Mutating an antibody Fv against ThiS

The target was the thiamine biosynthesis protein ThiS from the PVC group: MKVILNGEPLDLALNVTVNDVLEKIGAANKTVATVVNEELVRSNDRANRRLQEGDRIEILNFAGGG

The starting antibody Fv, numbered sequentially along each chain, was: VH: QVQLQQSGPGLVKPSQTLSLTCAISGDSVSTTGTIWNWIRQSPSRGLEWLGRILLKPEPLNDYALSVKSRITINPDTSKNQFSLQLNSVTPEDTAVYYCARGTVKRNTAFDIWGQGTLVTVSS VL: DIQMTQSPSSLSASVGDRVTITCRASQTVTSYLAWYQQKPGKAPKLLIYAASTLQSGVPSRFSGSGSGTDFTLTISSLQPEDFATYYCQQYSTYGTFGQGTKVEIK

In silico complex, binder last:
């Protein structure tokens, strides 16, 4: 399936979650806010938030927080 | 209609702490997906983003590297405000300081700005 | 750190002219690019976000284009009230601003 990640197209396998995308891009250990279709997804919900064809995902990096 | 009203002293002595407050009307500091920013502007460095906080769905903050060791941004939900504290100021911290709102719906660009506060750091 | 380079630093133009201002990022910011207008003594005002999306209430003579590293703000027909300084800002990482472009009306 195809999604838009931070404004760029990305091909994903089926049944991929928000957590899976974070692992794929190397952001699983980073302090981020995650947005799917203009809605923030809590960190506790990321493992259960499945993506669909055409979803828009934005990863907001809060790298300076630490 | 959302408005940001800034307050705080315009003169701060070197080595002291700069403290500013941004009062919010027409929105809440704790609105989900709303990010609250501080920016400053000086003739020598232009516009500089300083940091931001997000309260909901979970608290996050982010500070510019140039000030990270000296800056704190805090919400005050009871007063519907957020604040800037910048420690150990020098004359290089003289600038007009702005608070600004960004939302995830506006791709986090700063759509509402406070009026600006000139802070002069001088003995 | 992502550095933003605007050009030109200033320009003079006549009412009715088409004006273009460019902004280059030192690395890709995808479409996380905003344009602001600032008049003397005032806070910046958001014109364009997400590289090309016009903010509500902004006249349609303003437009933005580009993605990645190269971005353009266009004023299709310059008006007297467009005398101002214009800033680009990337907000992909930390949120850095360009140095500004001053537009003067002849």
């Amino acid at each position: 399936m195809k999604v838009i990640l931070n404004g760029e197209p990305l091909d994903l396998a089926l049944n991929v979650t928000v957590n899976d995308v974070l692992e794929k891009i190397g952001a699983a250990n980073k302090t981020v806010a995650t947005v799917v279709n203009e809605e923030l997804v809590r960190s506790n919900d990321r493992a259960n938030r499945r993506l669909q064809e055409g979803d828009r995902i934005e990863i907001l990096n809060f790298a300076g927080g630490g | 209609q959302v408005q940001l009203q800034q307050s705080g002293p315009g003169l701060v002595k070197p080595s002291q702490t700069l403290s500013l407050t941004c009062a919010i009307s027409g929105d809440s500091v704790s609105t989900t997906g709303t990010i609250w920013n501080w920016i400053r502007q000086s003739p020598s460095r232009g516009l500089e983003w300083l940091g931001r906080i997000l309260l909901k769905p979970e608290p996050l903050n982010d500070y510019a590297l140039s000030v990270k060791s000296r800056i704190t941004i805090n919400p005050d939900t009871s007063k519907n405000q957020f604040s800037l504290q910048l420690n150990s100021v020098t004359p290089e911290d003289t600038a007009v300081y702005y608070c600004a709102r960004g939302t995830v719906k506006r791709n986090t660009a700063f759509d509402i700005w406070g009026q600006g506060t000139l802070v002069t750091v001088s003995s | 750190d992502i550095q933003m380079t605007q050009s030109p630093s200033s320009l003079s133009a006549s009412v009715g002219d088409r004006v273009t201002i460019t902004c280059r990022a030192s690395q890709t910011v995808t479409s996380y690019l905003a344009w602001y207008q600032q008049k003397p003594g005032k806070a910046p005002k958001l014109l364009i976000y997400a590289a090309s999306t016009l903010q509500s209430g902004v006249p349609s003579r303003f437009s933005g284009s580009g993605s990645g590293t190269d971005f353009t703000l266009t004023i299709s027909s310059l008006q007297p009230e467009d005398f101002a300084t214009y800033y680009c800002q990337q907000y992909s990482t930390y949120g850095t601003f360009g140095q500004g472009t001053k537009v003067e009306i002849k």

All structures and binding outcomes described here were predicted by a model, not measured.

The first trial combined VH L60P, N61L and V104F. VH Leu60 had rested against the target's Ala33 and Phe62, VH Asn61 had grazed Phe62 and Gly65, and VH Val104 had sat against Val35 and Leu40. Predicted affinity fell, so the starting design remained the reference, the best design so far. The variant could not be placed reliably on the target, and no single mutation could be blamed.

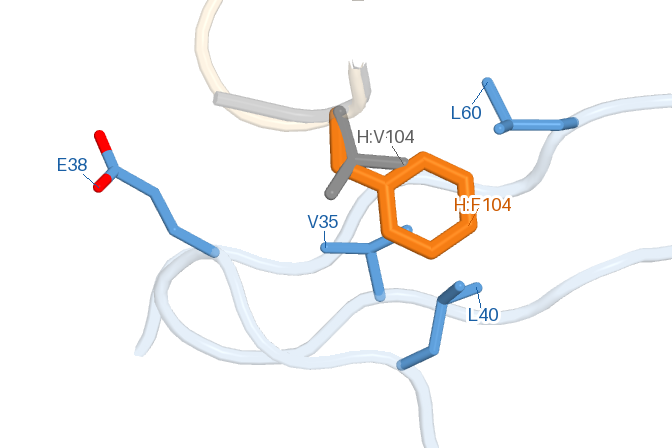
VH V104F overlaid on the earlier pose near target Val35 and Leu40, with the old side chain gray, the new one orange and target residues blue. Each close-up shows one of several predicted models, with close polar atoms joined by dashes; some don't hold up in repeat predictions, and the text doesn't count them.

Trial 2 made VH P57S in CDR-H2, where the proline lay against target Leu40 and Arg42. The variant was a poorer predicted binder. Its binding position was uncertain, but the proline's nonpolar contacts or rigidity may have mattered in this version of the loop.

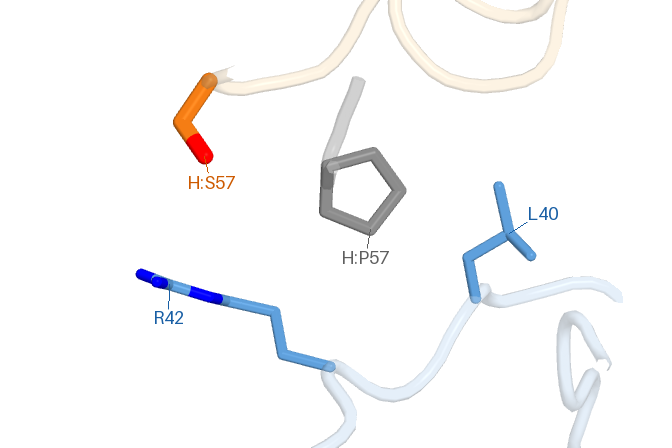
VH P57S overlaid on the earlier pose, with target Leu40 and Arg42.

Trial 3 paired VH N61E, at the position grazing target Phe62 and Gly65, with VL T30V, whose threonine hydrogen-bonded to the backbone of target Asn6. Predicted affinity was about the same, and neither was kept. The glutamate only brushed Phe62, while the valine leaned on target Gly7, perhaps offsetting the lost bond.

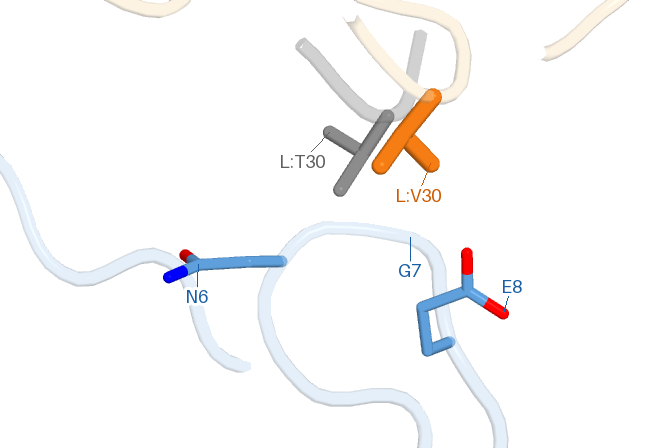
VL T30V beside target Asn6, Gly7 and Glu8.

In trial 4, VH L54N replaced a leucine touching target Phe62, and VL Y32W replaced a tyrosine that packed and hydrogen-bonded with target Asn6 and Glu58. Predicted affinity fell sharply, and no dependable pose emerged. Losing a nonpolar partner for Phe62, fitting a bulky indole into a polar site, or both could have been responsible.

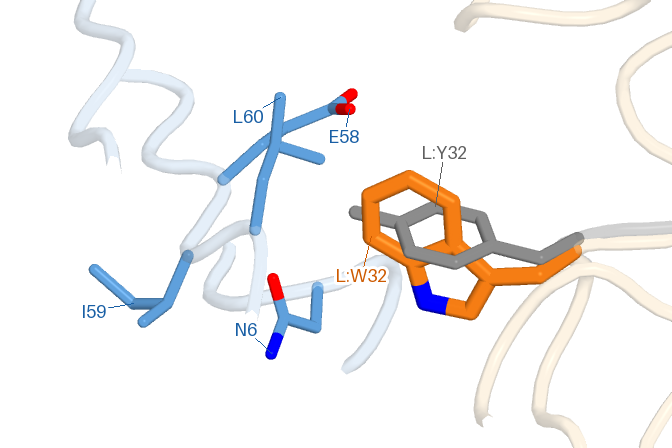
VL Y32W overlaid on the earlier pose, near target Asn6 and Glu58.

Trial 5 returned to the proline beside target Leu40 and Arg42 with VH P57E. The mutation was computed to be roughly neutral, and the reference stood. The glutamate skimmed target Arg42, Ser43 and Asn44. VH Lys56 replaced VH Glu58 as a hydrogen-bond partner of Ser43 but lay near the like charge of target Arg46, so gains and losses may have cancelled.

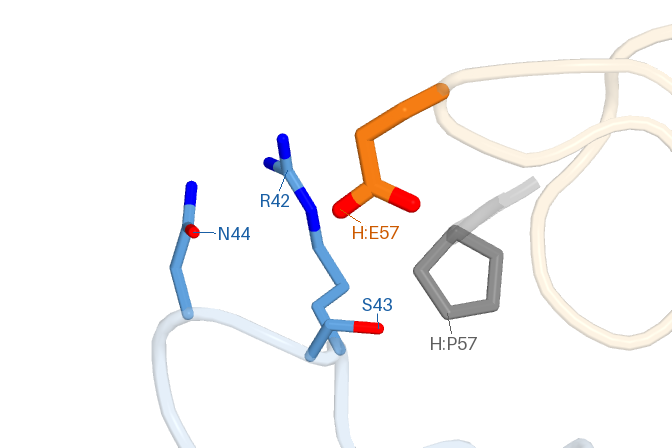
VH P57E near target Arg42, Ser43 and Asn44, with the old binder overlaid on the new pose.

Trial 6 combined VH N61Y and VL Y32H. The asparagine had barely reached target Phe62 and Gly65, while the tyrosine had bonded to target Asn6 and Glu58. Predicted affinity rose, and the pair entered the reference. VH Tyr61 lay against target Gly64 and Gly65 and formed backbone-to-backbone hydrogen bonds with them. VL His32 kept the packing with Asn6 and the bond to Glu58. Glycines leave their backbone exposed, which plausibly suited a flat ring, though this trial did not separate the mutations.

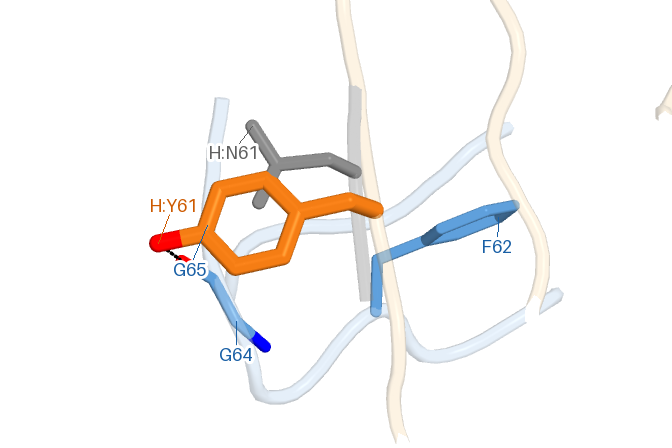
VH N61Y with target Phe62, Gly64 and Gly65.

Trial 7 introduced VH R52W and V104E. The arginine had hydrogen-bonded to the backbone of target Asn61 and pressed on Phe62, and the valine had covered target Val35 and Leu40. This was a far poorer predicted binder, with no trustworthy pose. Tryptophan may have failed to replace the arginine's bond, and glutamate may have brought charge onto a nonpolar patch.

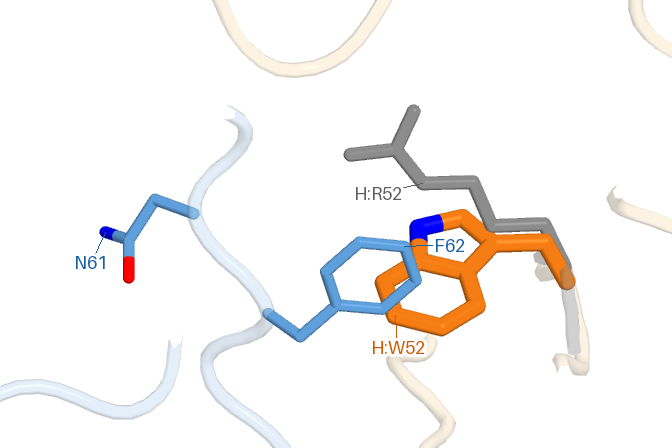
VH R52W overlaid on the earlier pose, with target Asn61 and Phe62.

Trial 8 tested VH T108V in CDR-H3, where the threonine touched target Leu60. Predicted affinity hardly moved, and threonine stayed. The similarly shaped valine made the same contact, suggesting that the hydroxyl added little.

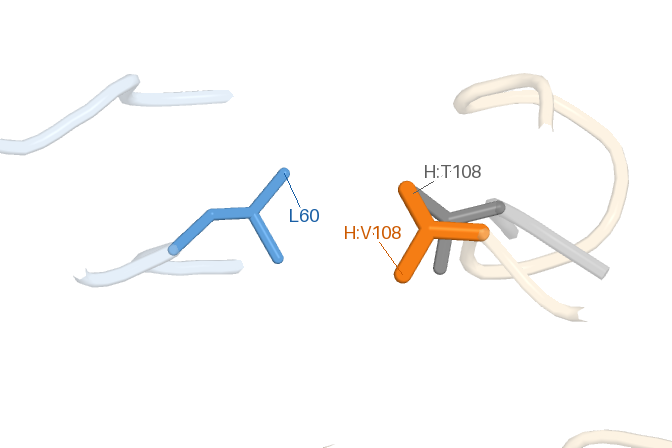
VH T108V beside target Leu60.

Trial 9 made VH P59F, at a proline only lightly touching the target's terminal Gly66. The mutation was computed to be favorable and was carried forward. The backbone of VH Phe59 hydrogen-bonded to that of Gly66, while VH Tyr61 gained a backbone bond with target Ala63 and lost some bonding to Gly64 and Gly65. Proline lacks a backbone NH, so the benefit may have come more from freeing the main chain to pair than from the new ring.

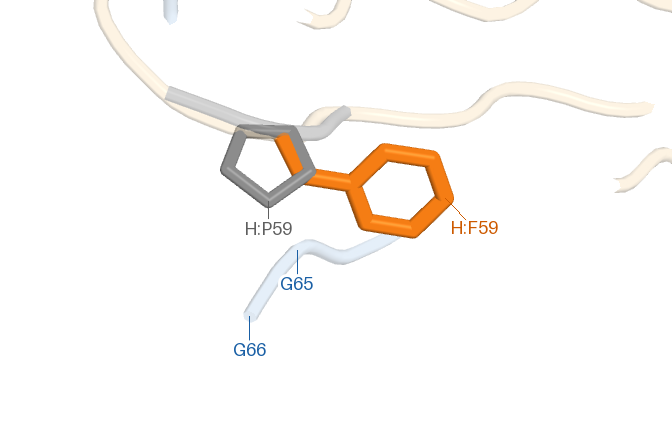
VH P59F with target Gly65 and Gly66.

Trial 10 was the reversion VH Y61N, removing a tyrosine that paired with the backbone of target Ala63 and Gly64 and lay against Gly64 and Gly65. Predicted affinity was lower. The asparagine bonded to Gly65 and Gly66 instead, and VH Phe59 lost its link to Gly66. The tyrosine seemed to hold the target's tail in a more favorable alignment.

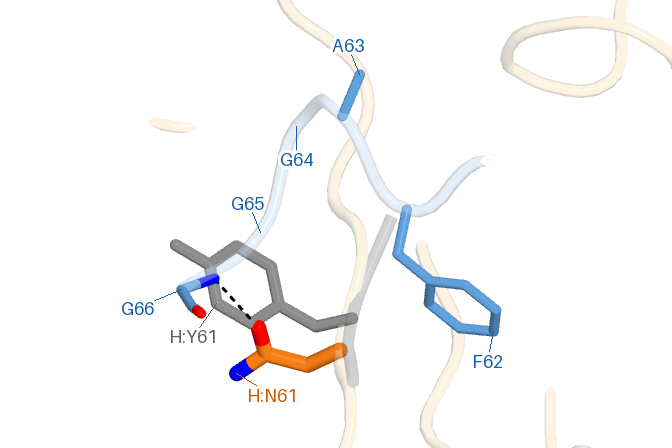
VH Y61N along target Phe62 to Gly66.

In trial 11, VH Y61G removed the same ring from target Gly64 and Gly65, leaving no side chain. The result was a poorer predicted binder. Glycine made only glancing contacts, and the bond from VH Phe59 to target Gly66 vanished again. The backbone pairing apparently depended on support from the side chain.

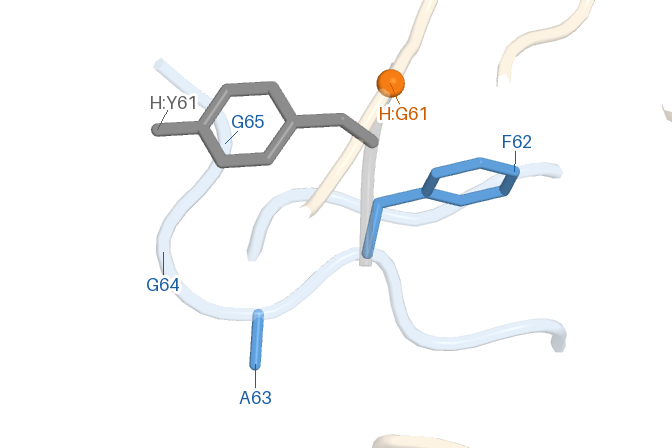
VH Y61G along target Phe62 to Gly65.

Trial 12 made the reversion VL H32Y, where histidine touched target Asn6 and hydrogen-bonded to Glu58. It was computed to be unfavorable, so histidine stayed. Tyrosine reached both residues and kept the bond, leaving the preference unexplained by the contacts.

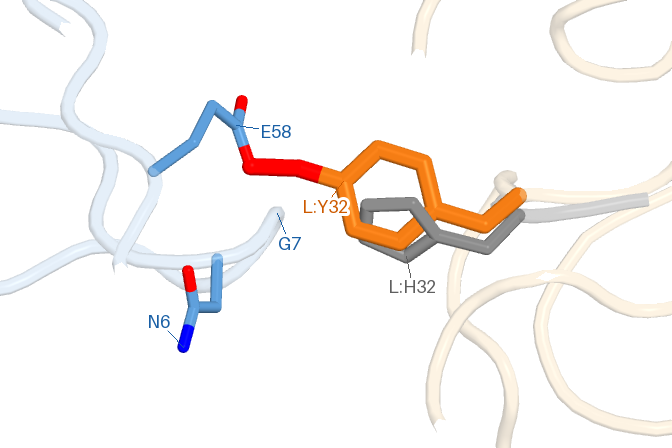
VL H32Y with target Asn6, Gly7 and Glu58.

Trial 13 reversed a charge with VH K56D, at a lysine that just brushed target Leu40. Predicted affinity was higher, and this became the reference. The aspartate settled against target Arg42 and Ser43, hydrogen-bonded to the Ser43 backbone and formed a salt bridge with Arg46. An acid probably suited this arginine-rich patch better, even though neighboring residues gave up some contacts.

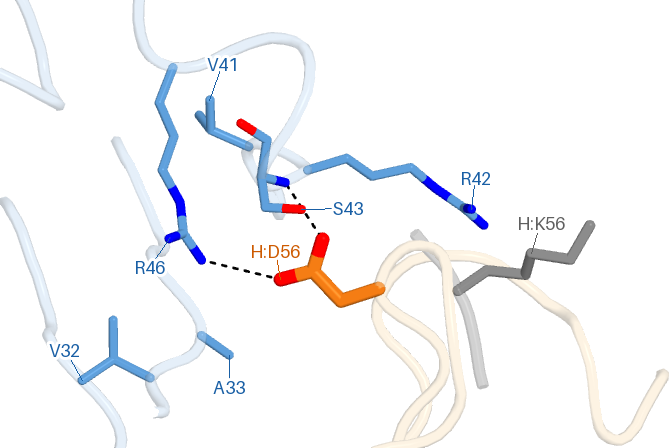
VH K56D near target Arg42, Ser43 and Arg46, with the old binder overlaid on the new pose.

Trial 14 combined VH E58S, F59G and Y61I. The glutamate had grazed target Gly66, the phenylalanine had paired with its backbone, and the tyrosine had run along Ala63 to Gly65. Predicted affinity fell steeply. The pose shifted, VH Ser58 and Gly59 made no lasting contact, and VH Ile61 only skimmed the tail. VH Asp56 also moved its salt bridge from target Arg46 to Arg42. Loss of the backbone pairing was a likely cause, though each mutation's share was unknown.

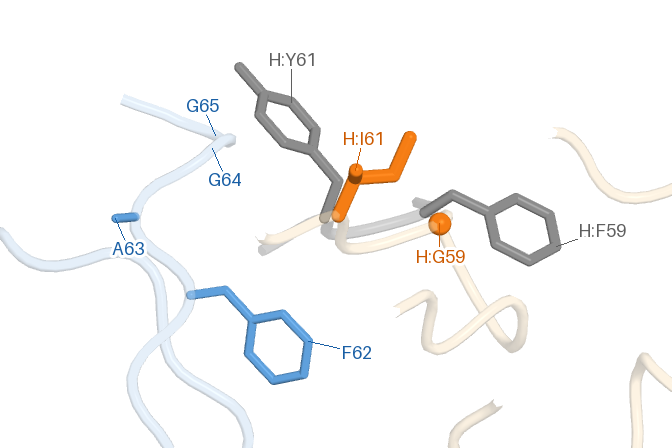
VH Y61I and F59G with target Phe62 to Gly65.

Trial 15 brought together VH T32R, G33A and R52T. In CDR-H1, the threonine had touched target Leu40 and hydrogen-bonded to Arg42, and the glycine had grazed Leu40. VH Arg52 had held target Asn61 and Phe62. The set was computed to be strongly unfavorable. VH Arg32 sat near the like charge of target Arg42, VH Ala33 brushed Glu38, and VH Thr52 lacked the bond to Asn61. VH Asp56 also lost its bridge to target Arg46. Repulsion and lost bonds may both have contributed.

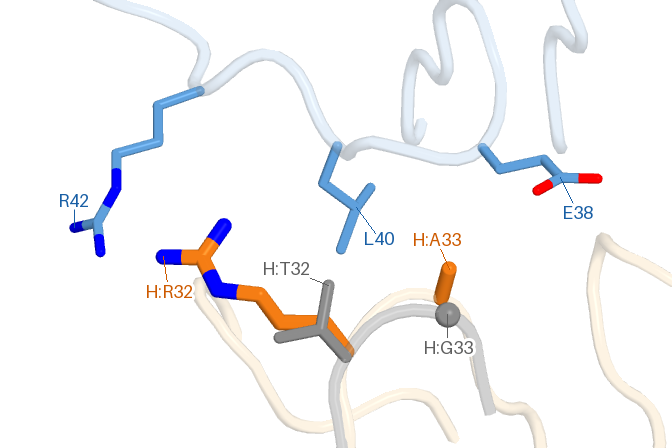
VH T32R and G33A near target Glu38, Leu40 and Arg42, with the old binder overlaid on the new pose.

Trial 16 made VH P57S, VH V104T and VL S92F. By now the proline only grazed target Arg42 and Ser43, the valine lay against target Val35 and Glu39, and the serine had no stable contact. The variant was a better predicted binder and became the reference. VH Thr104 stayed on Val35 and added a hydrogen bond to the backbone of target Glu38. VL Phe92 brushed target Asn6, VH Ser57 made no lasting contact, and VH Asp56 lost its bonds to target Ser43 and Arg46. Threonine's valine-like shape with an added hydroxyl offered one explanation, but no variant isolated it. P57S, unfavorable alone in trial 2, may have been tolerated because the proline's packing had already faded.

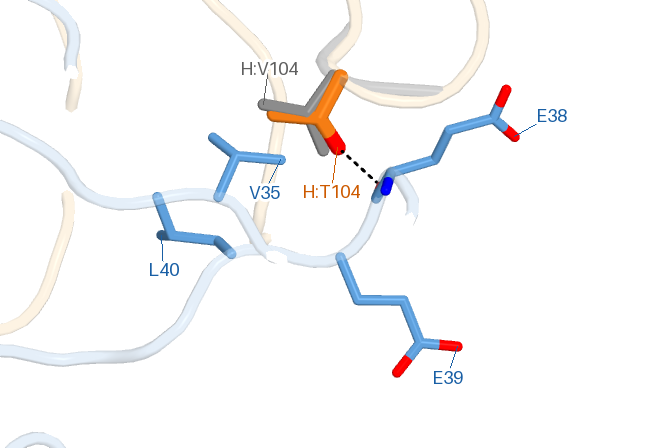
VH V104T with target Val35, Glu38, Glu39 and Leu40.

Trial 17 paired VH T32S, at the threonine contacting target Leu40 and Arg42, with VH R52H, at the arginine contacting target Asn61 and Phe62. Predicted affinity was essentially unchanged, and the reference stood. The serine made only light contact, and the histidine stayed against Phe62 without bonding to Asn61. VH Asp56 regained its bonds to target Ser43 and Arg46, possibly compensating.

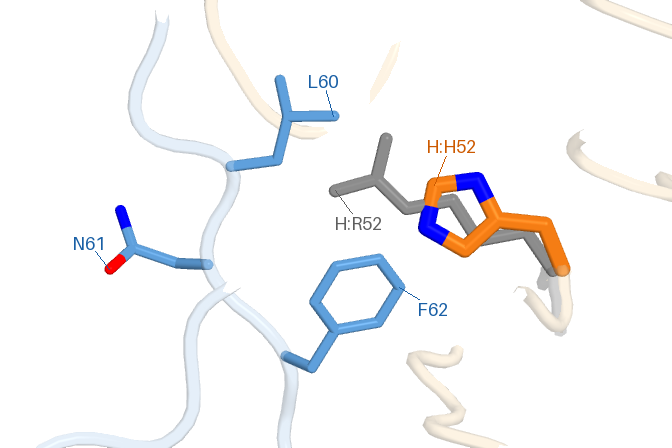
VH R52H with target Leu60, Asn61 and Phe62.

The best design came from trial 16 and was a far better predicted binder than the start, with a confidently modelled interface. It carried VH K56D, P57S, P59F, N61Y and V104T, plus VL Y32H and S92F.

Its sequence was: VH: QVQLQQSGPGLVKPSQTLSLTCAISGDSVSTTGTIWNWIRQSPSRGLEWLGRILLDSEFLYDYALSVKSRITINPDTSKNQFSLQLNSVTPEDTAVYYCARGTTKRNTAFDIWGQGTLVTVSS VL: DIQMTQSPSSLSASVGDRVTITCRASQTVTSHLAWYQQKPGKAPKLLIYAASTLQSGVPSRFSGSGSGTDFTLTISSLQPEDFATYYCQQYFTYGTFGQGTKVEIK

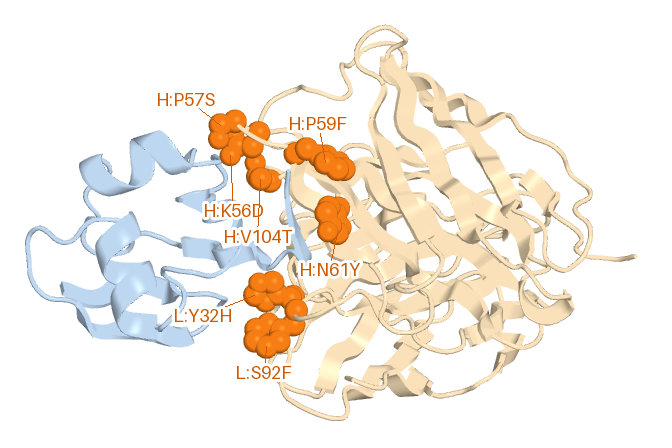
The final complex, with the target pale blue, the binder pale orange and side chains that differ from the start as orange spheres.

The predictions favored a binder that paired its CDR-H2 backbone with the target's tail, Ala63 to Gly66. That worked best with tyrosine at VH 61 and with phenylalanine in place of proline at VH 59. Beside the tail, target Phe62 was surrounded by VH Arg52, Leu54, Leu60 and Asp62. Histidine at VH 52 preserved that packing and was tolerated in a double mutant.

Near target Arg42 and Arg46, the predictions favored an acid at VH 56, which bridged to Arg42 in the final model, while the small polar VH Thr32 hydrogen-bonded to the same arginine. Small branched side chains suited VH 104 against target Val35 and VH 108 against target Leu60. At VL 32, facing target Asn6 and Glu58, histidine was preferred to tyrosine.

The clearest things to avoid were asparagine or glycine at VH 61 and lysine at VH 56. On evidence from combined mutations only, the predictions also argued against arginine at VH 32, bulk or charge at VH 104, tryptophan at VL 32, and disrupting the packing around target Phe62.